Fitting a nanobody to a bacterial immunity protein

How can one binder suit both a loop crowded with carboxylates and neighboring strands bearing aromatic and aliphatic side chains? Acidic groups need polar partners when they give up water, while nonpolar surfaces need a close fit. This is the problem posed by immunity protein 10 of a polymorphic toxin system from Pseudomonadota. All structures and binding effects here are inferred by computation, not observed.

Target sequence: MMTYDLYGVECLNLVSAKAQIEALAGILFEERDSTYHGGVYYLYGDNSSEHFVLKNNIDPYDGEPVEQEFSDYPVLLYVNATGRSLELMEILKRKAGFSLLRHEVF

Starting nanobody: QVQLVESGGGSVQPGGSLRLSCVVSGYTLSVDRFGWFRQVPGKGLEWVSGIYRYTGNTYYADSVKGRFTISQDNAKNTVYLQMNSLKPEDTAMYYCAARAFDPGTGIYIYYWGKGTQVTVSS

Numbering is sequential along each chain, not by an antibody scheme, and every edit is in the binder. Each mutant is compared with the baseline, the best design so far.

What follows from combining p.Arg33Tyr and p.Gly106Phe? The binder's CDR1 Arg33 forms salt bridges with target Asp59 and Asp62 and hydrogen-bonds to the Pro65 backbone, while its CDR3 Gly106 grazes target Tyr78 and Asn80. The pair is predicted to be very harmful. No reliable pose emerges; lost charge pairing or crowding by the new phenyl ring could be responsible.

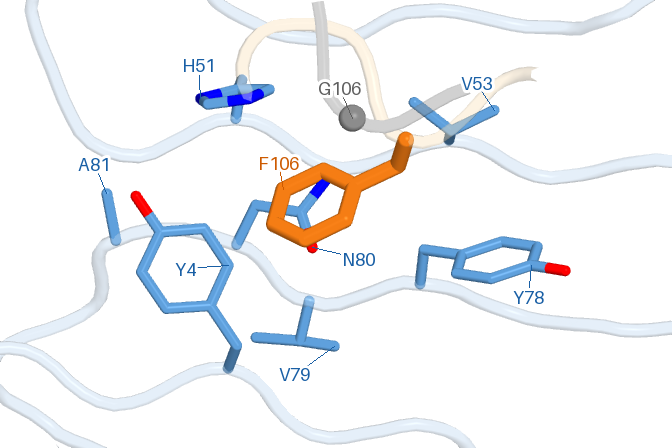
Close-up of p.Gly106Phe near target Tyr78 and Asn80, with the old side chain gray, the new one orange and target residues blue. Each close-up shows one of several predicted models, with close polar atoms joined by dashes; only those that persist from model to model count as bonds in the text.

How do p.Arg99Ile and p.Ile109Leu fare in CDR3? Binder Arg99 pairs with target Asp59 and hydrogen-bonds to the Val66 backbone, and binder Ile109 rests on target Tyr36. The prediction is severe harm, with no trustworthy placement. A branched hydrocarbon may sit poorly beside the carboxylate, but the two edits cannot be separated.

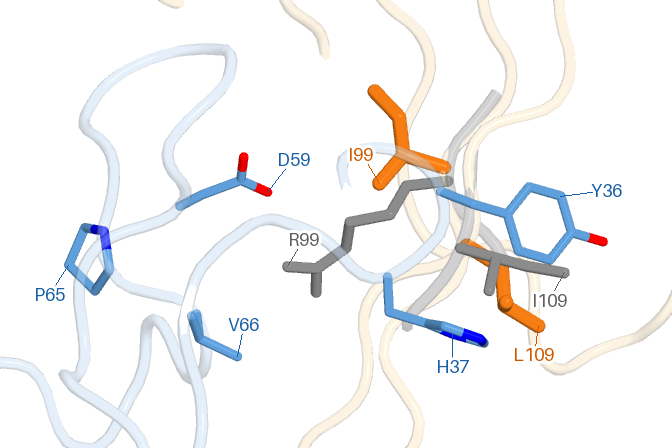
Close-up of p.Arg99Ile and p.Ile109Leu with target Tyr36, Asp59 and Val66.

What about p.Arg99Gly, p.Thr105Asn and p.Tyr110His together? Besides Arg99, these replace two more CDR3 residues: Thr105, which brushes target His37, Asn47, His51 and Asn80, and Tyr110, which hydrogen-bonds to target Asp59 and lies against it and Tyr61. This mutant is predicted to be very harmful. Its pose is uncertain, perhaps because both side chains facing target Asp59 shrink at once.

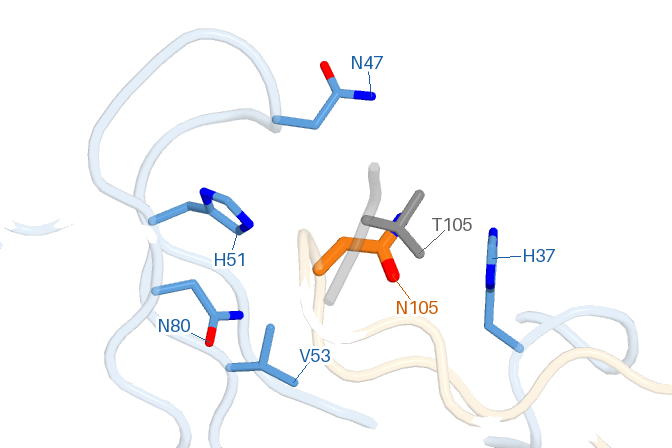
Close-up of p.Thr105Asn among target His37, Asn47, His51 and Asn80.

Does p.Ile107Phe make a difference, given that CDR3 Ile107 only skims target His37? It is predicted to be helpful and enters the baseline. The phenylalanine settles against His37, probably because a broad, flat side chain covers an imidazole better than isoleucine does.

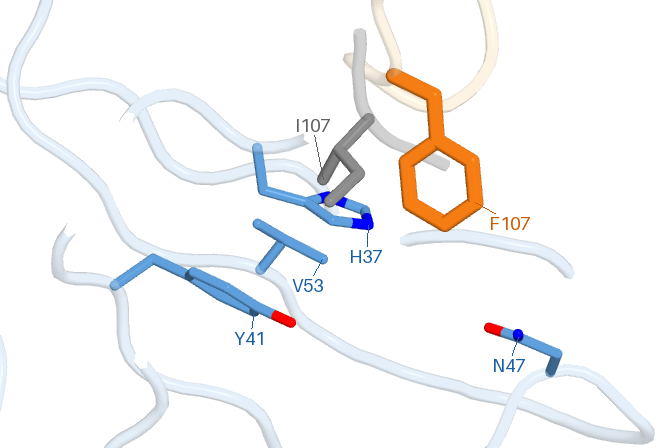
Close-up of p.Ile107Phe with target His37, Tyr41 and Val53.

What happens with p.Tyr52His, p.Phe101Gln and p.Gly104Asp? CDR2 Tyr52 hydrogen-bonds to target Glu64 and leans on Gln68. In CDR3, Phe101 covers target Val66 and Glu67, and Gly104 lightly touches target Tyr4, Asn80, Arg102 and Glu104. Great harm is predicted, and no dependable pose is found. The shorter histidine may fail to reach Glu64, though no single edit can be blamed.

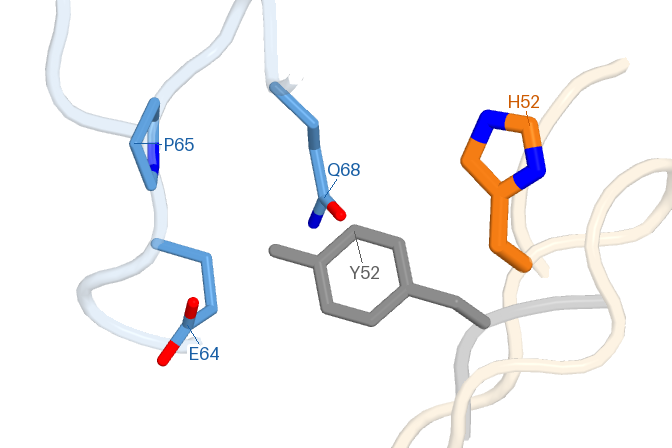
Close-up of p.Tyr52His with target Glu64, Pro65 and Gln68.

How does CDR3 respond to p.Pro103His with p.Phe107Val? The backbone of binder Pro103 hydrogen-bonds to target Arg102, and binder Phe107 lies on target His37. The combination is predicted to be harmful. In a shifted pose, the histidine meets target Tyr4 and Phe106, and the valine meets His37 and Val53. However, binder Phe101 leaves target Val66 and Glu67, and binder Gly106 loses a backbone bond to target Lys55, so the rearrangement may cost more than it gains.

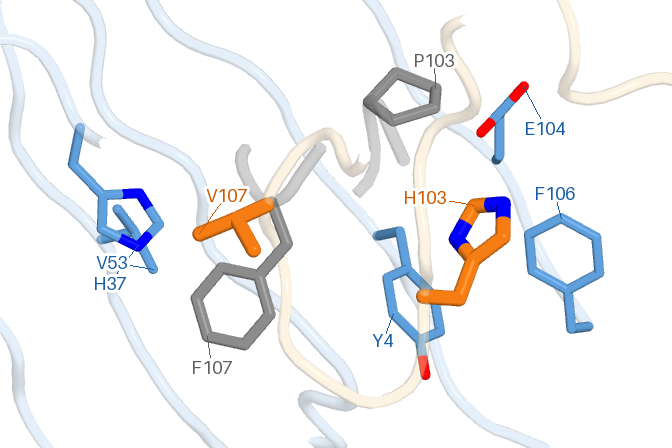
Close-up of p.Pro103His and p.Phe107Val with target Tyr4, His37, Val53 and Phe106.

What is the effect of p.Phe101Ser and p.Tyr108Ala? Binder Phe101 contacts target Val66 and Glu67, while CDR3 Tyr108 spreads over target His37, Gly38, Asp59 and Val66. The pair is predicted to be harmless but no real gain, so the baseline stays. The serine makes no lasting contact and the alanine just grazes Asp59. Compensation seems likely, as binder Phe107 reaches target Tyr41 and Lys55 and the binder's Gly104 backbone bonds to target Asn80.

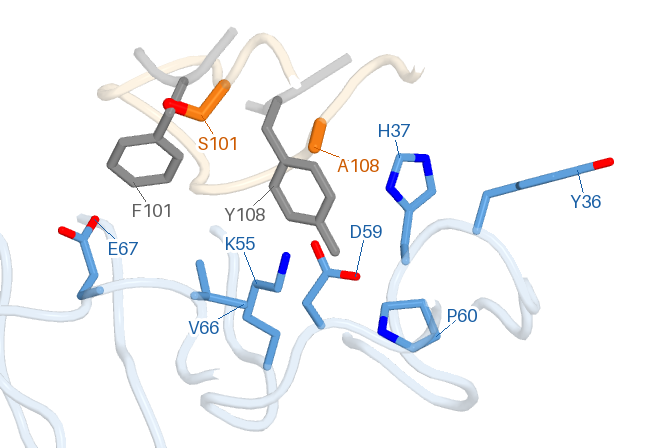
Close-up of p.Phe101Ser and p.Tyr108Ala with target His37, Asp59, Val66 and Glu67.

What does p.Thr105Glu do, where the binder's threonine now sits loosely by target Tyr4, Tyr78 and Asn80? The edit is predicted to be harmful. The glutamate hydrogen-bonds to target Asn47 and, through a backbone bond, to His51, but the pose moves and binder Phe101 comes off target Val66 and Glu67. The new bonds may not repay that movement and the cost of partly burying a charge.

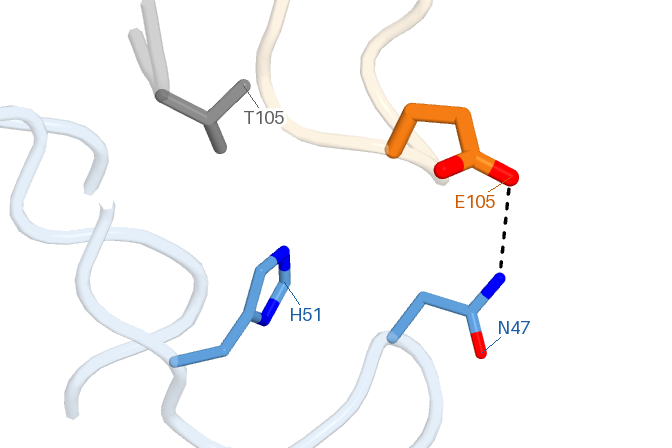
Close-up of p.Thr105Glu with target Asn47 and His51.

Can p.Tyr110Ser stand in for the binder tyrosine that bonds to target Asp59 and rests on it and Tyr61? Major harm is predicted. Serine scarcely reaches Tyr61, and nearby contacts unravel, including binder Arg99's bond to the target Val66 backbone. A hydroxyl seems of little use without the ring that positions it and supplies packing surface.

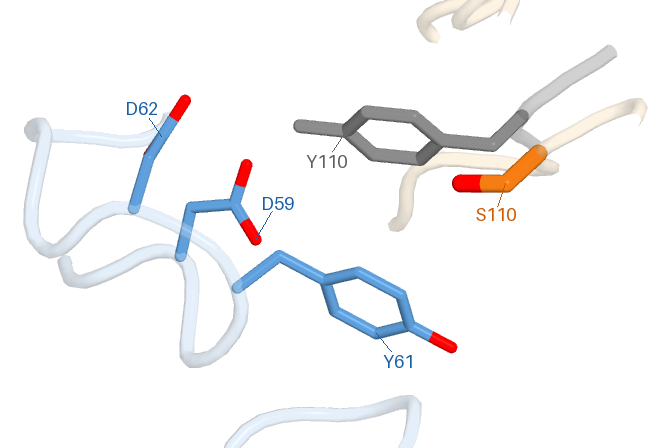
Close-up of p.Tyr110Ser with target Asp59, Tyr61 and Asp62.

How does p.Arg99Lys compare with the arginine, which engages target Asp59 and the Val66 backbone? This swap is predicted to be harmful. Lysine keeps the salt bridge but drops the backbone bond. Positive charge alone apparently does not make a good fit here, and the flat shape of arginine's tip may matter.

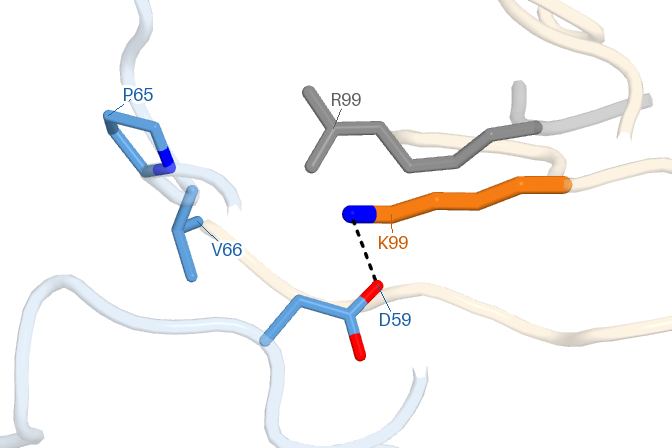
Close-up of p.Arg99Lys with target Asp59, Pro65 and Val66.

What comes of p.Gly104Asp with p.Tyr108Pro? Binder Gly104 has only faint contact around target Tyr4 and Asn80, whereas binder Tyr108 spans target His37, Gly38, Asp59 and Val66. Together they are predicted to be helpful, and both join the baseline. The aspartate lies against target Tyr4 and makes a backbone bond to Asn80, while the proline meets Asp59. Binder Thr105 gains target Val53, and binder Phe107 gains Tyr41 and Lys55. As with alanine, removing the bulky tyrosine may let CDR3 settle onto the strands, though neither edit is tested alone.

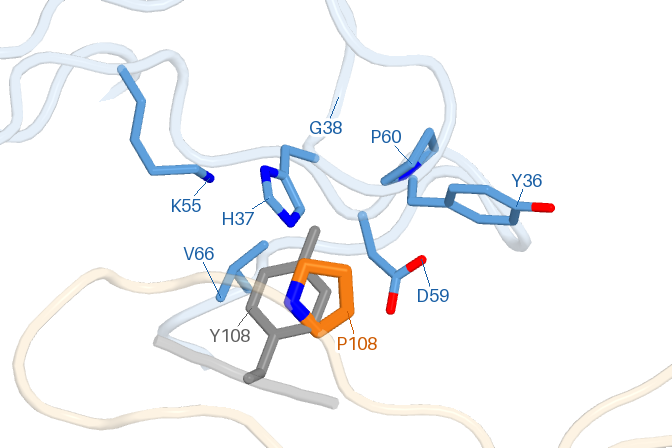
Close-up of p.Tyr108Pro with target His37, Gly38, Asp59 and Val66.

Where do p.Pro103Phe, p.Phe107Met and p.Tyr110Trp lead? Binder Pro103 has its backbone bond to target Arg102, Phe107 touches target His37, Tyr41, Val53 and Lys55, and Tyr110 engages target Asp59 and Tyr61. The trio is predicted to be helpful and is carried forward. The pose shifts, putting binder Phe103 on target Tyr4 and Phe106, and the methionine on Tyr41 and Val53. Tryptophan preserves the tyrosine's contacts and adds target Asp62. Binder Phe101 moves over to target Tyr4, and framework Leu45 reaches target Tyr61. Broader nonpolar packing plausibly explains the gain, which belongs to the edits as a group.

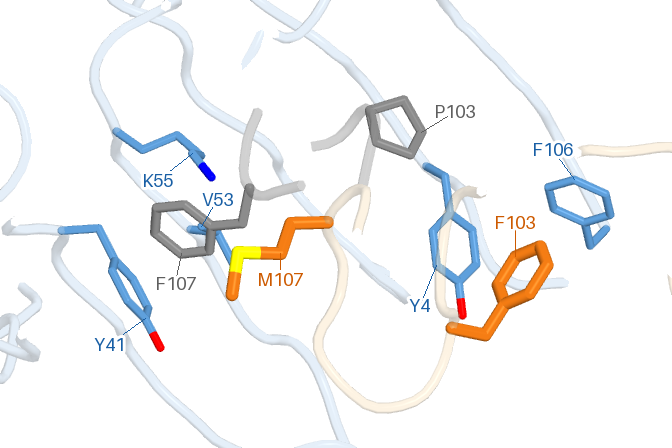
Close-up of p.Phe107Met and p.Pro103Phe with target Tyr4, Tyr41, Val53 and Phe106.

How does p.Phe103Leu affect the binder's hold on target Tyr4 and Phe106, where the phenylalanine sits? It is predicted to be very harmful. Leucine finds no stable partner, the pose changes, and binder Phe101 also loses target Tyr4. This aromatic patch seems to need a ring's reach and flat face as well as hydrophobicity.

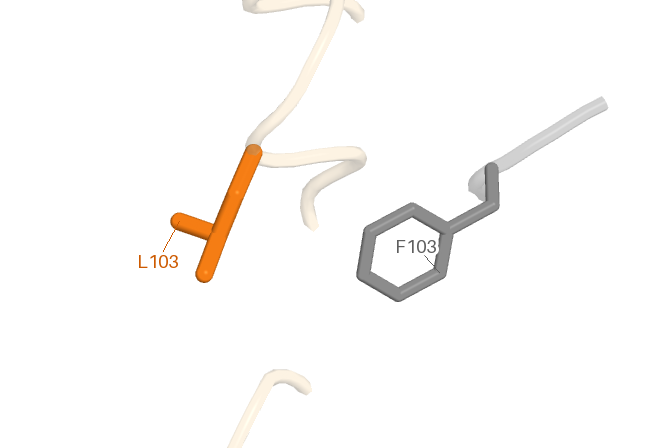
Close-up of p.Phe103Leu, with no target residue in view.

What results from p.Arg99His, now that the arginine packs on target Val66 besides bonding to its backbone and pairing with Asp59? The prediction is a helpful change, and the baseline adopts it. Histidine keeps only the Val66 packing, while binder Met107 gains target His37. The contacts do not fully explain this. A compact, flat, polar ring may suit the rearranged interface, where binder Trp110 still bonds to target Asp59.

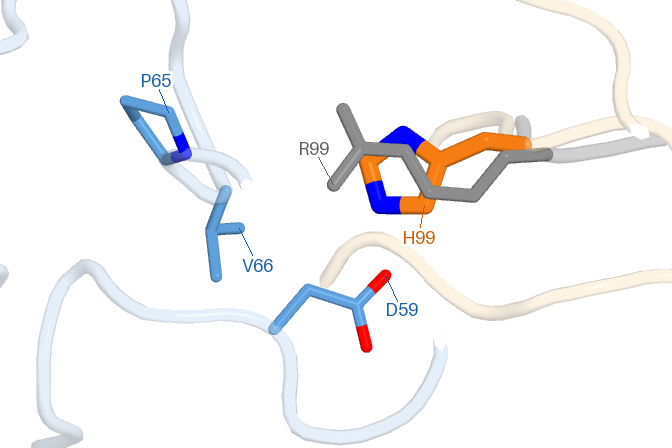
Close-up of p.Arg99His with target Asp59, Pro65 and Val66.

How do p.Phe101Gln and p.Gly106Asn behave together? Binder Phe101 now rests on target Tyr4 and Tyr78, and the binder's Gly106 backbone bonds to target Asn80. They are predicted to be severely harmful. In an altered pose, the glutamine merely brushes target Glu67 and Arg102, while the asparagine touches Tyr4 and bonds to Arg102 and Glu104. Binder Phe103 loses its aromatic partners and Met107 loses target Tyr41, suggesting that the polar gains displace more valuable packing.

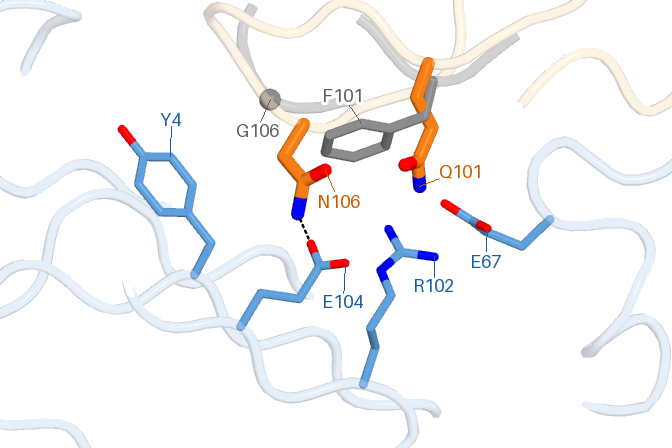
Close-up of p.Gly106Asn and p.Phe101Gln with target Tyr4, Glu67, Arg102 and Glu104.

What about p.Tyr59His with p.Phe103Gln? The binder's CDR2 Tyr59 hydrogen-bonds to target Asp62 and lies against it and Glu64, and its Phe103 contacts target Tyr4 and Phe106. Heavy harm is predicted, with no credible pose. Given the leucine result, losing the ring at binder position 103 might suffice, so the histidine's share is unknown.

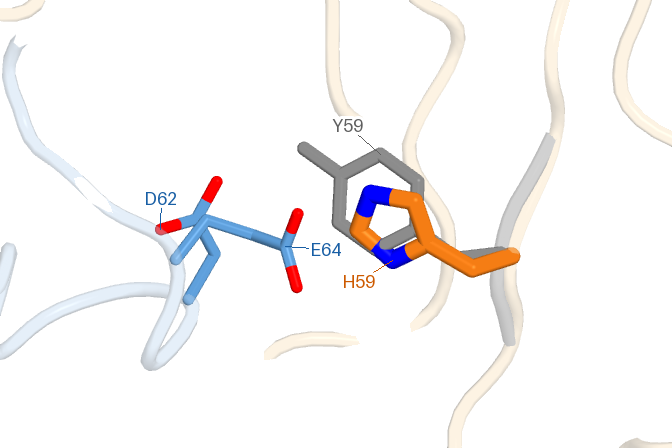
Close-up of p.Tyr59His with target Asp62 and Glu64.

What does p.Arg33Phe do alone, where the binder's arginine pairs with target Asp62 and bonds to the Pro65 backbone? It is predicted to be very harmful, leaving no convincing pose. A phenyl ring offers neither charge nor hydrogen-bond donors to this acidic loop, an explanation that also fits the earlier tyrosine, which likewise lacks the charge.

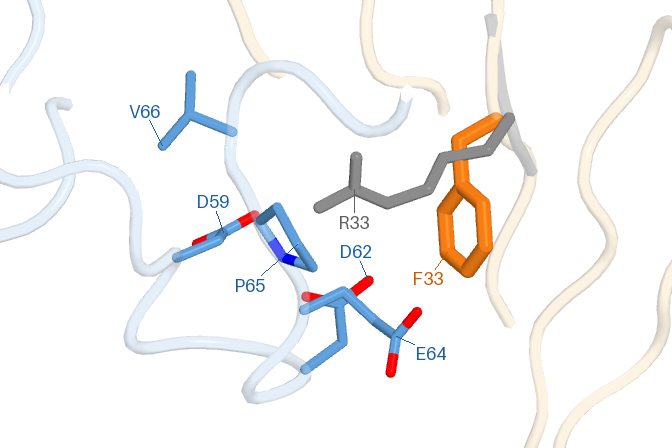
Close-up of p.Arg33Phe with target Asp59, Asp62, Glu64 and Pro65.

The best design carries p.Arg99His, p.Pro103Phe, p.Gly104Asp, p.Ile107Met, p.Tyr108Pro and p.Tyr110Trp, all in CDR3. It is predicted to be far better than the start, with a confidently modelled interface.

Final nanobody: QVQLVESGGGSVQPGGSLRLSCVVSGYTLSVDRFGWFRQVPGKGLEWVSGIYRYTGNTYYADSVKGRFTISQDNAKNTVYLQMNSLKPEDTAMYYCAAHAFDFDTGMPIWYWGKGTQVTVSS

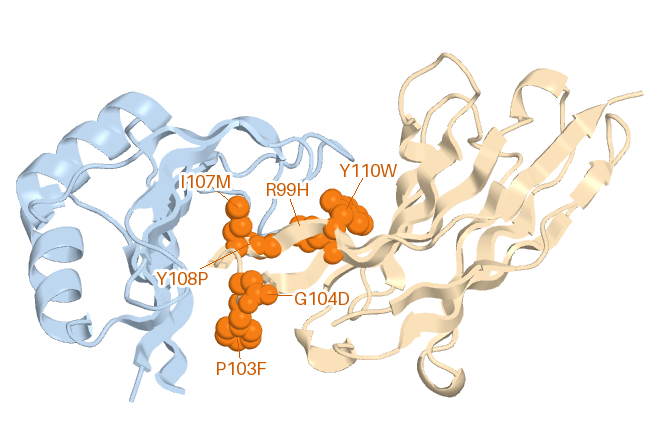
The whole final complex, with the target pale blue, the binder pale orange and side chains that differ from the start as orange spheres.

At the target's acidic loop, the predictions favor keeping binder Arg33 opposite Asp62 and a large, hydrogen-bonding aromatic at binder position 110 against Asp59 and Tyr61. Binder Tyr52 and Tyr59 bond to target Glu64 and Asp62, though neither is tested alone. Framework Phe37, Leu45 and Trp112 pack around target Tyr61, and framework Trp47 meets target Asp62. Binder position 99 needs no salt bridge in the final setting, where histidine against target Val66 is preferred.

On the strands, the predictions favor phenylalanine at binder position 103 against target Tyr4 and Phe106, with binder Phe101 alongside, and a sizeable nonpolar residue at 107 over target His37, Tyr41 and Val53. The best design also keeps Gly106 and has a compact proline at 108. The changes to avoid are an uncharged ring at binder position 33, lysine at 99, leucine at 103, glutamate at 105, a small side chain at 110, and added hydrogen bonds that come at the expense of aromatic packing.